Minibinder variants against a Mesangiospermae exonuclease domain-containing protein

The target was an exonuclease domain-containing protein from Mesangiospermae.

Target sequence: MDRLSNAFSLLDIDVDDHHPPPASSSASKPSGKSKINGKGSTELKPALLSENYKLPLVWIDLEMTGLNIETDRILEIACIITDGYLTKSLEGPDLVIHQSKECLDRMGEWCQNHHAASGLTKKVLQSTISEREAEKQVIEFVKRHVGTYTPHLAGNSVYMDFIFLKKYMPDLASLFSHVVVDVSSVRALCIRWYPRDQKKAPAKEKKHRAMDDIRESISELKYFKETIFKAKSKK

Starting minibinder: GDEDEYDDLEAIRDGLRDELAEAREFFMYMLSQFIEAGASGREARAMQQARQRVLQRMQDDINDVIARMAAVKRRMNQ

Folding the sequences together gives this model.
Amino acid sequence: MDRLSNAFSLLDIDVDDHHPPPASSSASKPSGKSKINGKGSTELKPALLSENYKLPLVWIDLEMTGLNIETDRILEIACIITDGYLTKSLEGPDLVIHQSKECLDRMGEWCQNHHAASGLTKKVLQSTISEREAEKQVIEFVKRHVGTYTPHLAGNSVYMDFIFLKKYMPDLASLFSHVVVDVSSVRALCIRWYPRDQKKAPAKEKKHRAMDDIRESISELKYFKETIFKAKSKK
Amino acid sequence: GDEDEYDDLEAIRDGLRDELAEAREFFMYMLSQFIEAGASGREARAMQQARQRVLQRMQDDINDVIARMAAVKRRMNQ
């Protein structure tokens, strides 16, 4: 009994709530907005193109060998950026990360079957991209488009993705707020508070592609925003 | 009205059924990871029994909604 409670807690406790204060992203980038006199809302410089993603959300989906943070590894990372109002989106990298055959053979049966069926296992073995190389590419994409903002990490059930990022891609993880935007949490509330509206949400096809899954999550949140989170009316 | 109440309850039932299906898949996945981490057969069965209690409570909530739908339907047929 107690050991099973501890095993269940282990799935939760591997995330250190003592997240180091996010390094002030603006402090680690001294070349931020303070270098541009009169900077407010201008379109004259390439760095100012990133202001088109105001209050940005960075959407990440990971494929992993499993959910055990101590032994499991990242196999794929896909990324999209949106503004906070969900009016614009930009697709970023979708990178398959090399892992050894020994690592993949240690996966549980569910994961082995799932990743074999999607074709991911073969792509992982053929990939030449390391975790660090993938991390650097995603960091470059995020920094190019968020400007001086500290974006929120977004996704479906993205809490587990964040745990894996904090361990295996800590420089990328350090770019994000400690607060995530998790569409599955919004959906749970909509089931309880707005069940008829939630029932009408667009169907998800579960295409088993990381980038497609992010697109579906964005569409779902947009539906909730436009249908359930109504703007305050003049009424 | 009673028709709106029935439709609300039906939507709640369907949403809770989706949550139960997702929870069942997640618990099966968690159990497989627990076994692969070295849990004994006895430990695995105990974890499955604990998780089954959670799933049963979720089913009980669904059954309560179904009972409330039936009561509303009876009122509508008066």
């Amino acid at each position: 009994m107690d050991r099973l409670s501890n095993a269940f807690s282990l799935l939760d406790i591997d995330v250190d709530d003592h997240h180091p204060p996010p390094a002030s992203s603006s402090a680690s980038k001294p070349s931020g907005k303070s270098k541009i006199n009169g900077k407010g809302s201008t379109e004259l410089k390439p760095a100012l193109l990133s202001e088109n993603y105001k209050l940005p959300l960075v959407w990440i989906d990971l494929e992993m060998t499993g959910l055990n943070i101590e032994t499991d590894r990242i196999l794929e990372i896909a990324c999209i950026i949106t503004d906070g109002y969900l009016t614009k989106s930009l697709e970023g990298p979708d990178l398959v990360i090399h892992q050894s055959k020994e690592c993949l053979d240690r996966m549980g049966e569910w994961c082995q079957n799932h990743h074999a069926a999607s074709g991911l296992t073969k792509k992982v073995l053929q990939s030449t991209i390391s975790e660090r190389e993938a991390e650097k590419q995603v960091i470059e994409f995020v920094k190019r488009h968020v400007g001086t903002y500290t974006p929120h990490l977004a996704g479906n059930s993205v809490y587990m993705d964040f745990i894996f990022l904090k361990k295996y891609m800590p420089d990328l993880a350090s770019l994000f707020s400690h607060v995530v935007v998790d569409v599955s949490s919004v959906r749970a509330l909509c089931i309880r508070w707005y069940p008829r509206d939630q029932k009408k949400a667009p169907a998800k096809e579960k295409k088993h592609r990381a980038m497609d899954d992010i697109r579906e999550s964005i569409s779902e949140l947009k539906y909730f925003k436009e249908t359930i989170f109504k703007a305050k009316s003049k009424k | 009205g009673d028709e709106d109440e029935y439709d609300d309850l039906e939507a709640i039932r369907d949403g809770l059924r989706d949550e139960l299906a997702e929870a069942r898949e997640f618990f099966m996945y968690m159990l497989s990871q627990f076994i692969e981490a070295g849990a004994s057969g006895r430990e695995a069965r105990a974890m499955q029994q604990a998780r089954q209690r959670v799933l049963q409570r979720m089913q009980d909530d669904i059954n309560d909604v179904i009972a409330r739908m039936a009561a509303v339907k009876r009122r509508m047929n008066q």

Every structure and every effect on binding described here was computed, not measured.

The first design made the replacements D14E, Y29I and Q33V in the binder's first helix. In the starting design, the initial baseline, D14 formed a salt bridge with target K199, Y29 lay against target L67, W110 and C111, and Q33 grazed the nearby loops. The design scored level with the baseline and was set aside. The binder shifted: E14 had no steady partner, I29 kept target L67 and W110, and V33 met target N68. Binder E22 also paired with target R187 and binder E25 reached target W110, perhaps offsetting the losses.

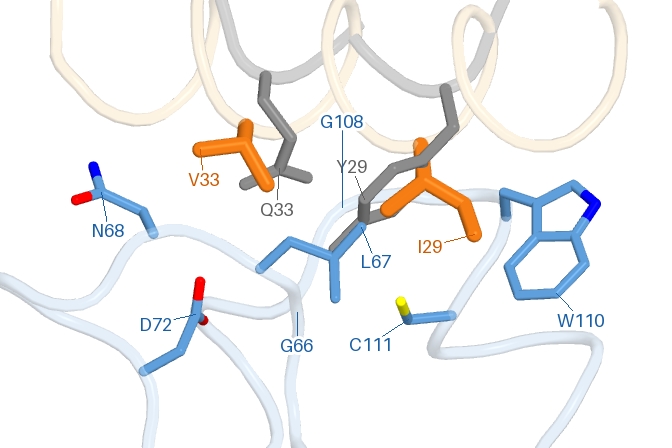
Y29I and Q33V near target L67, N68, W110 and C111, with old side chains gray, new ones orange and target residues blue. In every panel, a dashed line is a polar contact in that particular model; some don't hold up in repeat predictions, and the text doesn't count them.

The next design combined D8P and E36P. D8 had a salt bridge to target R196, while E36 only brushed target R106 through E109. It scored below the baseline. No reliable binding arrangement was predicted, plausibly because proline lacks the backbone NH that a helix needs for hydrogen bonding.

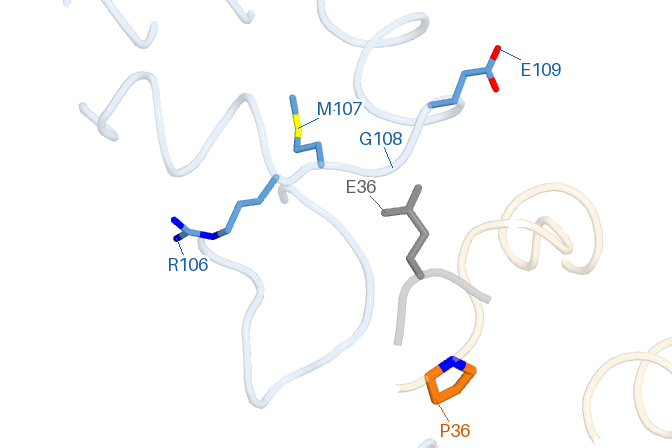
E36P overlaid on the baseline pose, beside target R106 through E109.

Y29Q alone replaced the aromatic ring resting on target L67, W110 and C111. The score was essentially unchanged, and the baseline kept tyrosine. Glutamine reached the same residues, and binder E22 gained a salt bridge to target R187, suggesting that the ring was dispensable.

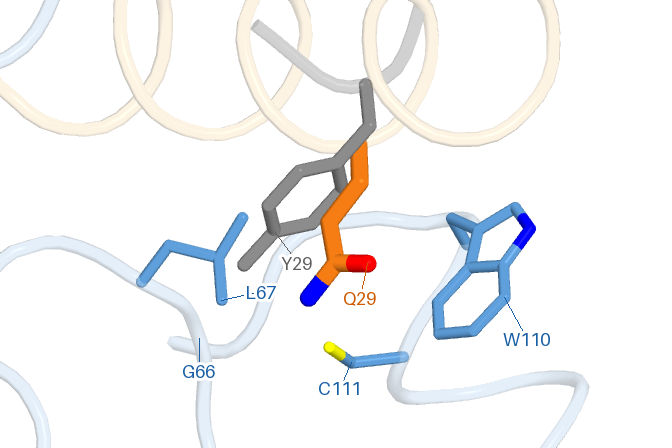
Y29Q among target G66, L67, W110 and C111.

D7L and M30E came together, changing an aspartate that lay against target R196 and a methionine that touched target L11. This design scored above the baseline and took its place. In a shifted pose, L7 still met target R196, while E30 had no consistent contact. Leucine may suit the nonpolar stem of arginine, and glutamate may suit a solvent-facing position, but neither replacement was tested alone.

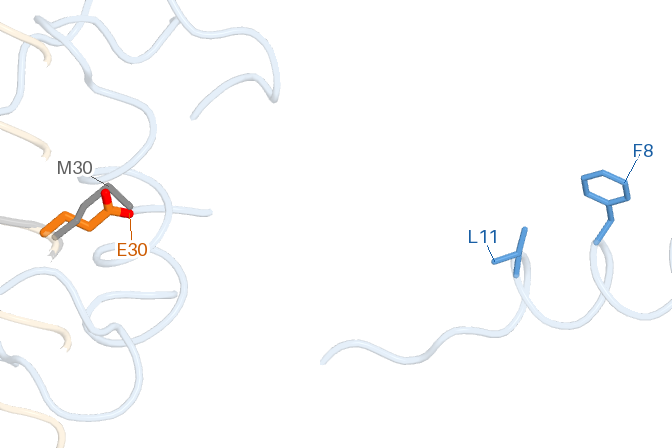
M30E near target F8 and L11.

On that new baseline, D8S removed a salt bridge to target R196, and Y29M changed the side chain covering target L67, W110 and C111. The result was a near tie, and neither replacement was kept. S8 only skimmed target P195 and R196, while M29 retained the tyrosine's partners. As the pose moved, binder S32 hydrogen bonded to the backbone of target E109 and W110, and binder Q33 to target D72, possibly compensating for the missing salt bridge.

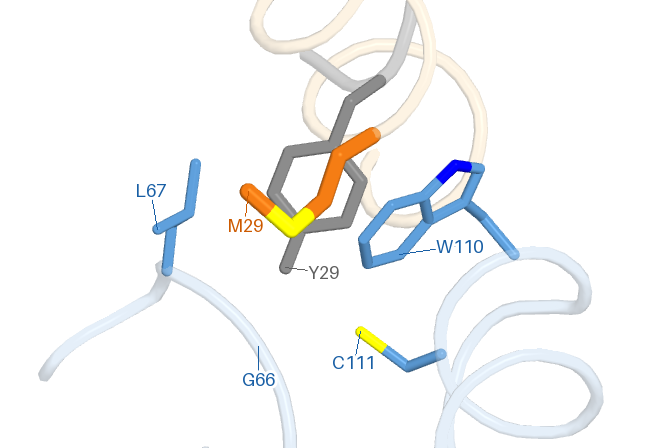
Y29M beside target G66, L67, W110 and C111.

E10K reversed the charge of a residue in marginal contact with target K199. It scored about the same as the baseline, which stayed in place. The pose shifted and K10 found no lasting partner, consistent with a position at the edge of the interface.

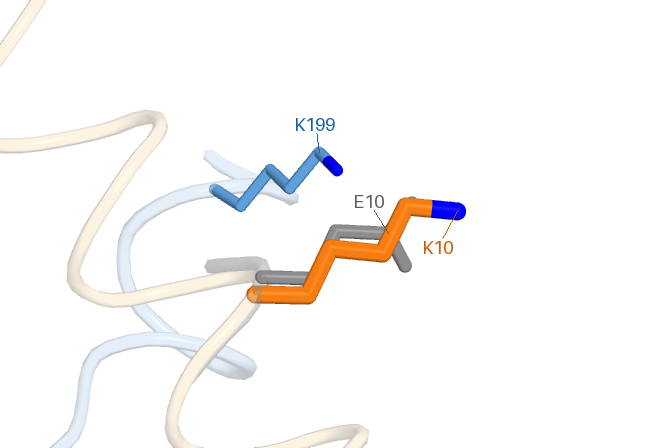
E10K and target K199.

E19L replaced a glutamate that leaned on target I191 and formed a salt bridge with target R192. The design scored far below the baseline, and the binder could not be placed with confidence. Leucine offers nonpolar surface but cannot pair with arginine, so the lost charge interaction was the likely cause.

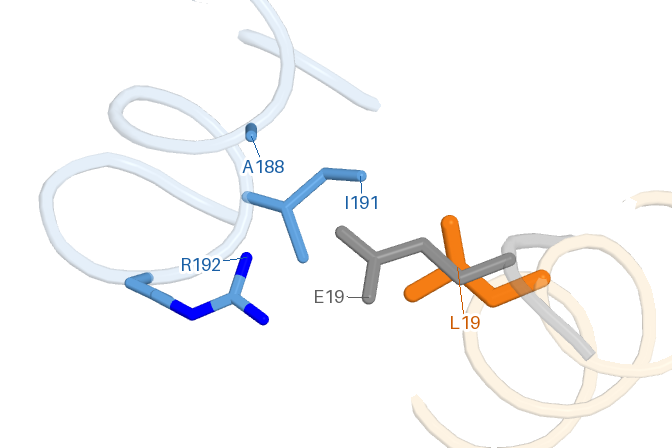
E19L overlaid on the baseline pose, near target A188, I191 and R192.

A11V enlarged a small side chain sitting against target P195 and R196. Its score fell far below that of the baseline. No dependable pose emerged. The helix probably approached the target too closely here to accommodate a branched side chain, and valine also favors helices less than alanine does.

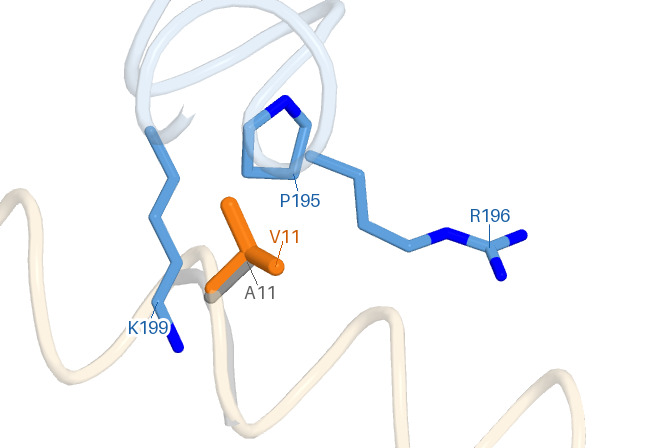
A11V superimposed on the baseline pose, with target P195, R196 and K199.

Another design paired D4Y with I12V. D4 had been salt bridged to target R196, and I12 had rested on target P195. The pair scored below the baseline. In the altered pose, Y4 scarcely reached target R196 and binder L7 lost its contact with that arginine, although V12 stayed on target P195. Either the missing charge or the smaller hydrophobic side chain could have loosened this end of the helix.

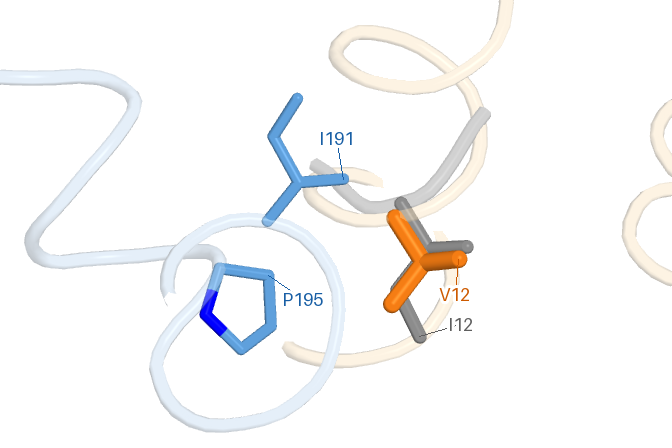
I12V beside target I191 and P195.

D8L and E25D changed the other aspartate paired with target R196 and a glutamate with no steady target contact. The design came in below the baseline, without a trustworthy pose. Since a design with serine at position 8 had held level, losing that salt bridge seemed an incomplete explanation. Leucine's bulk, or aspartate's weaker helix preference at position 25, may have contributed.

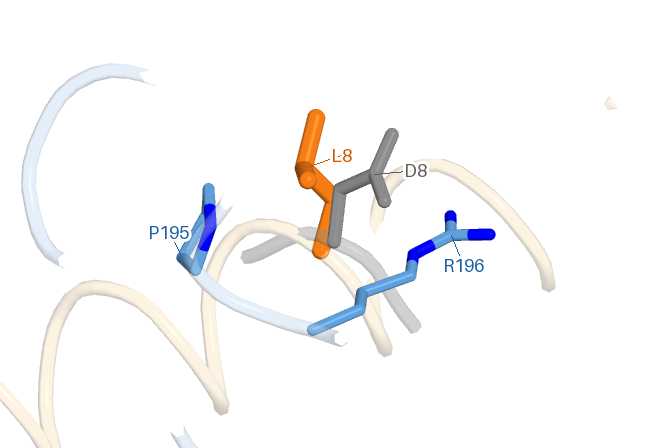
D8L near target P195 and R196.

L7H, L16F and E19M were made together. L7 had lain along target R196, L16 had grazed target I191, and E19 had engaged target I191 and R192. The combination scored far below the baseline. Its placement on the target was uncertain. Removing the charge at position 19 could have been enough, as E19L suggested, though the other replacements might have added to the cost.

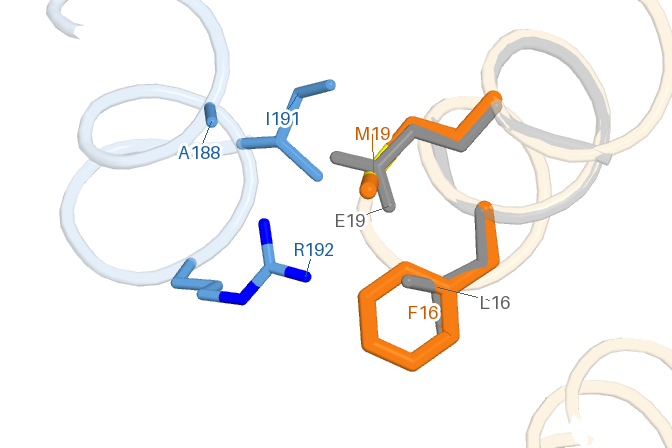
E19M and L16F overlaid on the baseline pose, with target A188, I191 and R192.

I12L exchanged the isoleucine on target P195 for its isomer. Scoring above the baseline, this design became the new one. The binder settled differently, with L12 touching target I191 as well as P195. Moving the branch point away from the backbone probably let the side chain cover more of this hydrophobic patch.

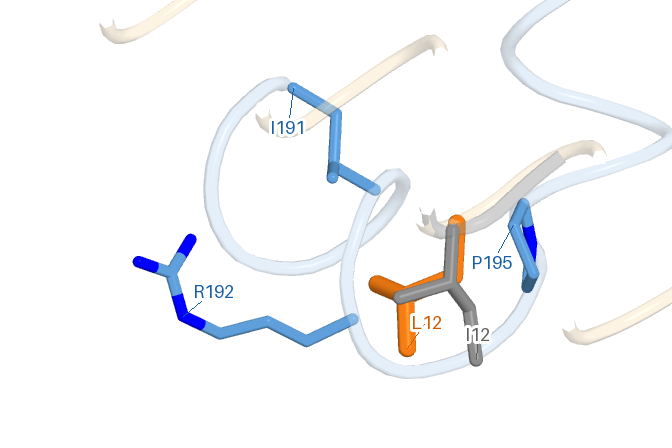
I12L among target I191, R192 and P195.

S32Y and Q33L altered residues with only faint contacts, S32 to target W110 and Q33 to target L67 and its surroundings. The design scored on a par with the baseline and was not carried forward. In a shifted pose, Y32 lay against target W110 and hydrogen bonded to its backbone, while L33 rested on target L67. The added contacts did not explain the unchanged result.

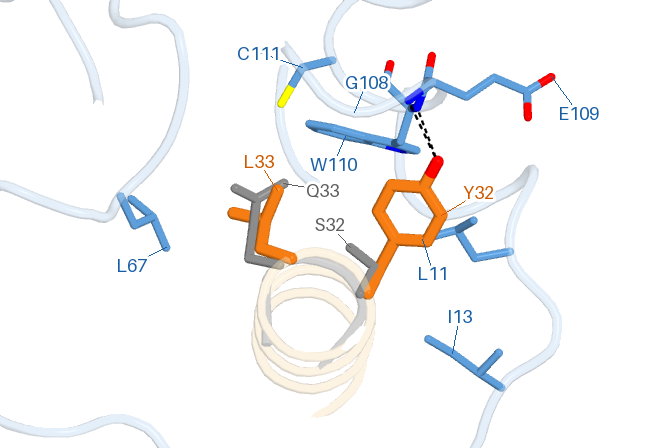
Q33L and S32Y near target L67 and W110, with the old binder overlaid on the new pose.

L16R and E19I changed the leucine at the edge of target I191 and the glutamate paired with target R192. Together they scored far below the baseline. The prediction gave no convincing pose. Position 19 had again lost its acid, and an arginine at position 16 might also have been repelled by target R192.

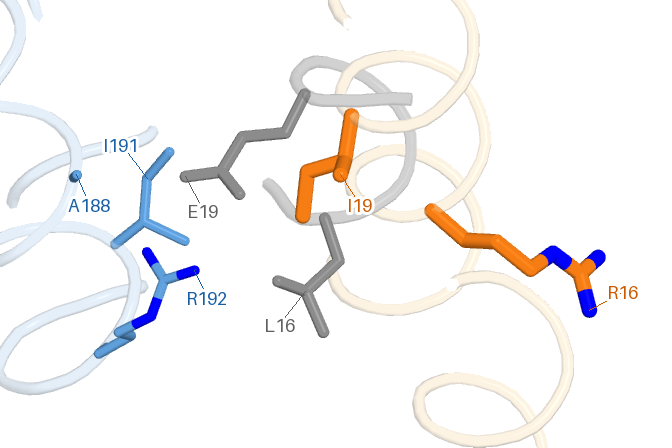
E19I and L16R superimposed on the baseline pose, near target A188, I191 and R192.

A further design carried A11V, E19Y and Q33L. A11 had fitted against target P195 and R196, E19 had met target I191 and R192, and Q33 had brushed the region around target L67. It landed far below the baseline, with no well-defined placement. A11V and the loss of E19 had each been costly alone, making them likelier causes than Q33L, which had appeared in a level design.

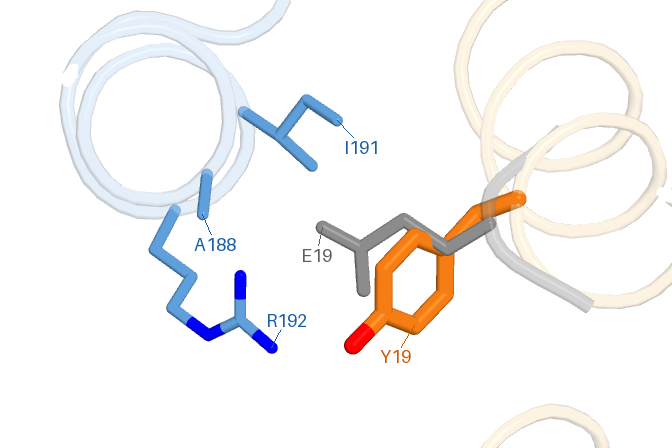
E19Y overlaid on the baseline pose, beside target A188, I191 and R192.

E30V and S32V introduced valines where E30 lightly touched target L67 and S32 lightly touched target W110. The score hardly moved, so the baseline stood. With the binder repositioned, V30 skimmed target F8, L11 and L67, V32 had no stable contact, and binder M47 reached target L11. Neither replaced side chain appeared essential.

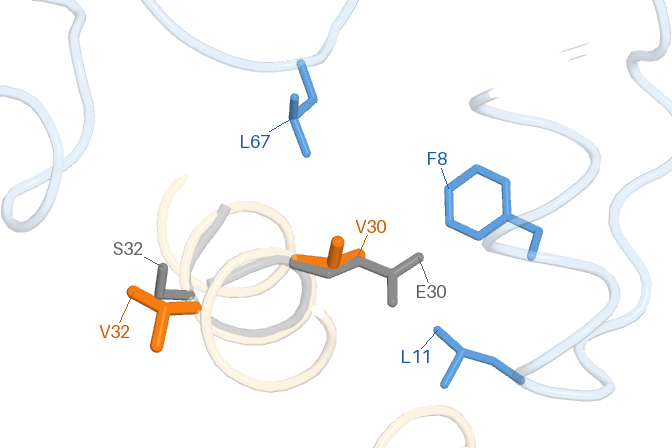
E30V and S32V with target F8, L11 and L67, the old binder overlaid on the new pose.

D14S, Q33T and E36A followed. D14 had formed a salt bridge with target K199, Q33 had sat loosely near target L67, and E36 had lain against target G108. This design scored far above the baseline, and all three replacements were carried forward. T33 hydrogen bonded to the backbone of target L67 and nestled against target L67 and N68. S14 still touched target K199, A36 only grazed target R106 through G108, and binder M28 gained contact with target W110. Threonine's short reach and hydroxyl may have matched the loop well, but no design separated its effect from those of the other two.

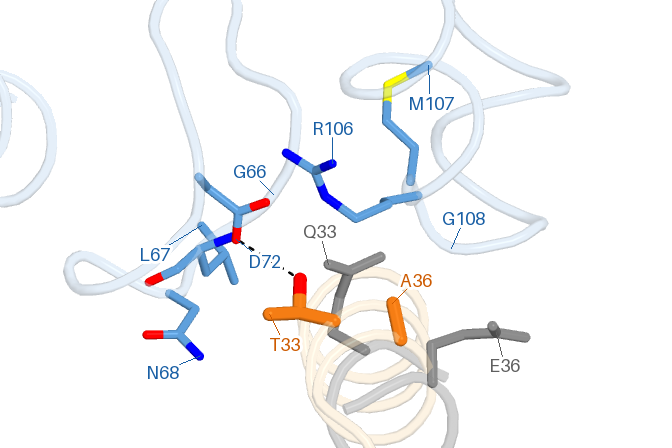
Q33T and E36A near target L67, N68 and R106 through G108.

E25F and T33Y introduced aromatic rings. E25 had been just within reach of target W110, while T33 had contacted target L67 and N68 and supplied the backbone hydrogen bond. The design scored far below the baseline. F25 lay on target W110 and Y33 still met target L67 and N68, but the hydrogen bond was gone, the pose moved, and binder Y29 lost contact with target G66. The larger side chains may have displaced the helix from a close fit.

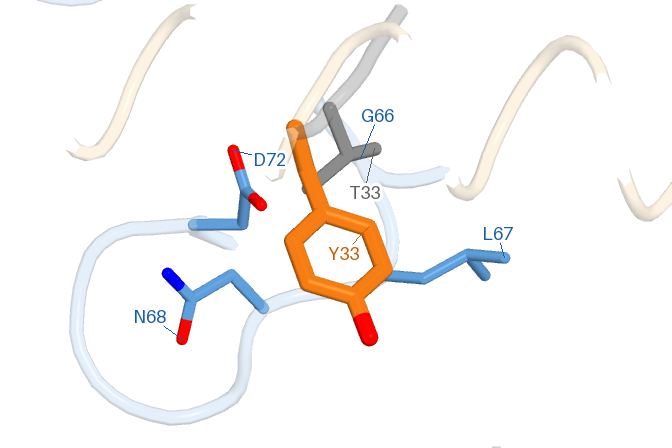
T33Y beside target G66, L67, N68 and D72.

The best design overall carried D7L, I12L, D14S, M30E, Q33T and E36A. It scored far above the starting design, and its interface was predicted with confidence.

Final sequence: GDEDEYLDLEALRSGLRDELAEAREFFMYELSTFIAAGASGREARAMQQARQRVLQRMQDDINDVIARMAAVKRRMNQ

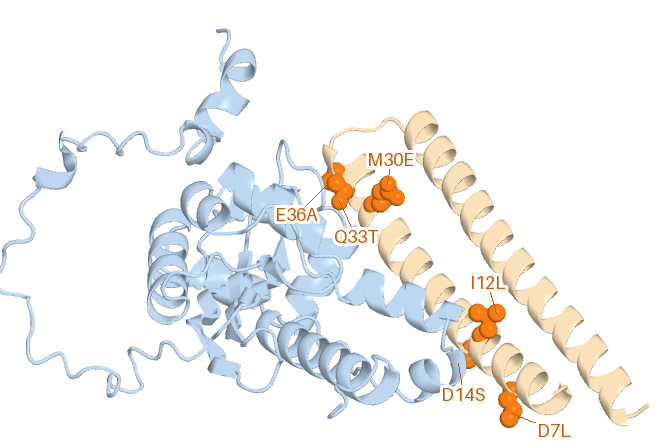
The whole final complex, with the target pale blue, the binder pale orange and side chains that differ from the start as orange spheres.

The predictions favored a long helix spanning two regions of the target. At the helical patch from target I191 to K199, they favored glutamate at binder position 19 to pair with target R192, a small alanine at 11 against target P195 and R196, and leucine at 12 across target I191 and P195. Binder D4, L7 and D8 surrounded target R196 with negative charge and nonpolar surface, although a design with serine at 8 held level. Position 14 did not need a salt bridge.

Around target L67 and W110, the best-scoring arrangement had threonine at binder position 33 and serine at 32 hydrogen bonding to the target backbone, with F26, M28 and Y29 providing hydrophobic contact. Position 29 accepted several side chains, and positions 10, 30 and 32 also appeared tolerant. The predictions most clearly disfavored removing the acid at 19 or putting valine at 11. On the less direct evidence of combined replacements, they also argued against prolines in the helix, aromatic rings at 25 and 33 together, and hydrophobic substitutes for the aspartates at 4 and 8.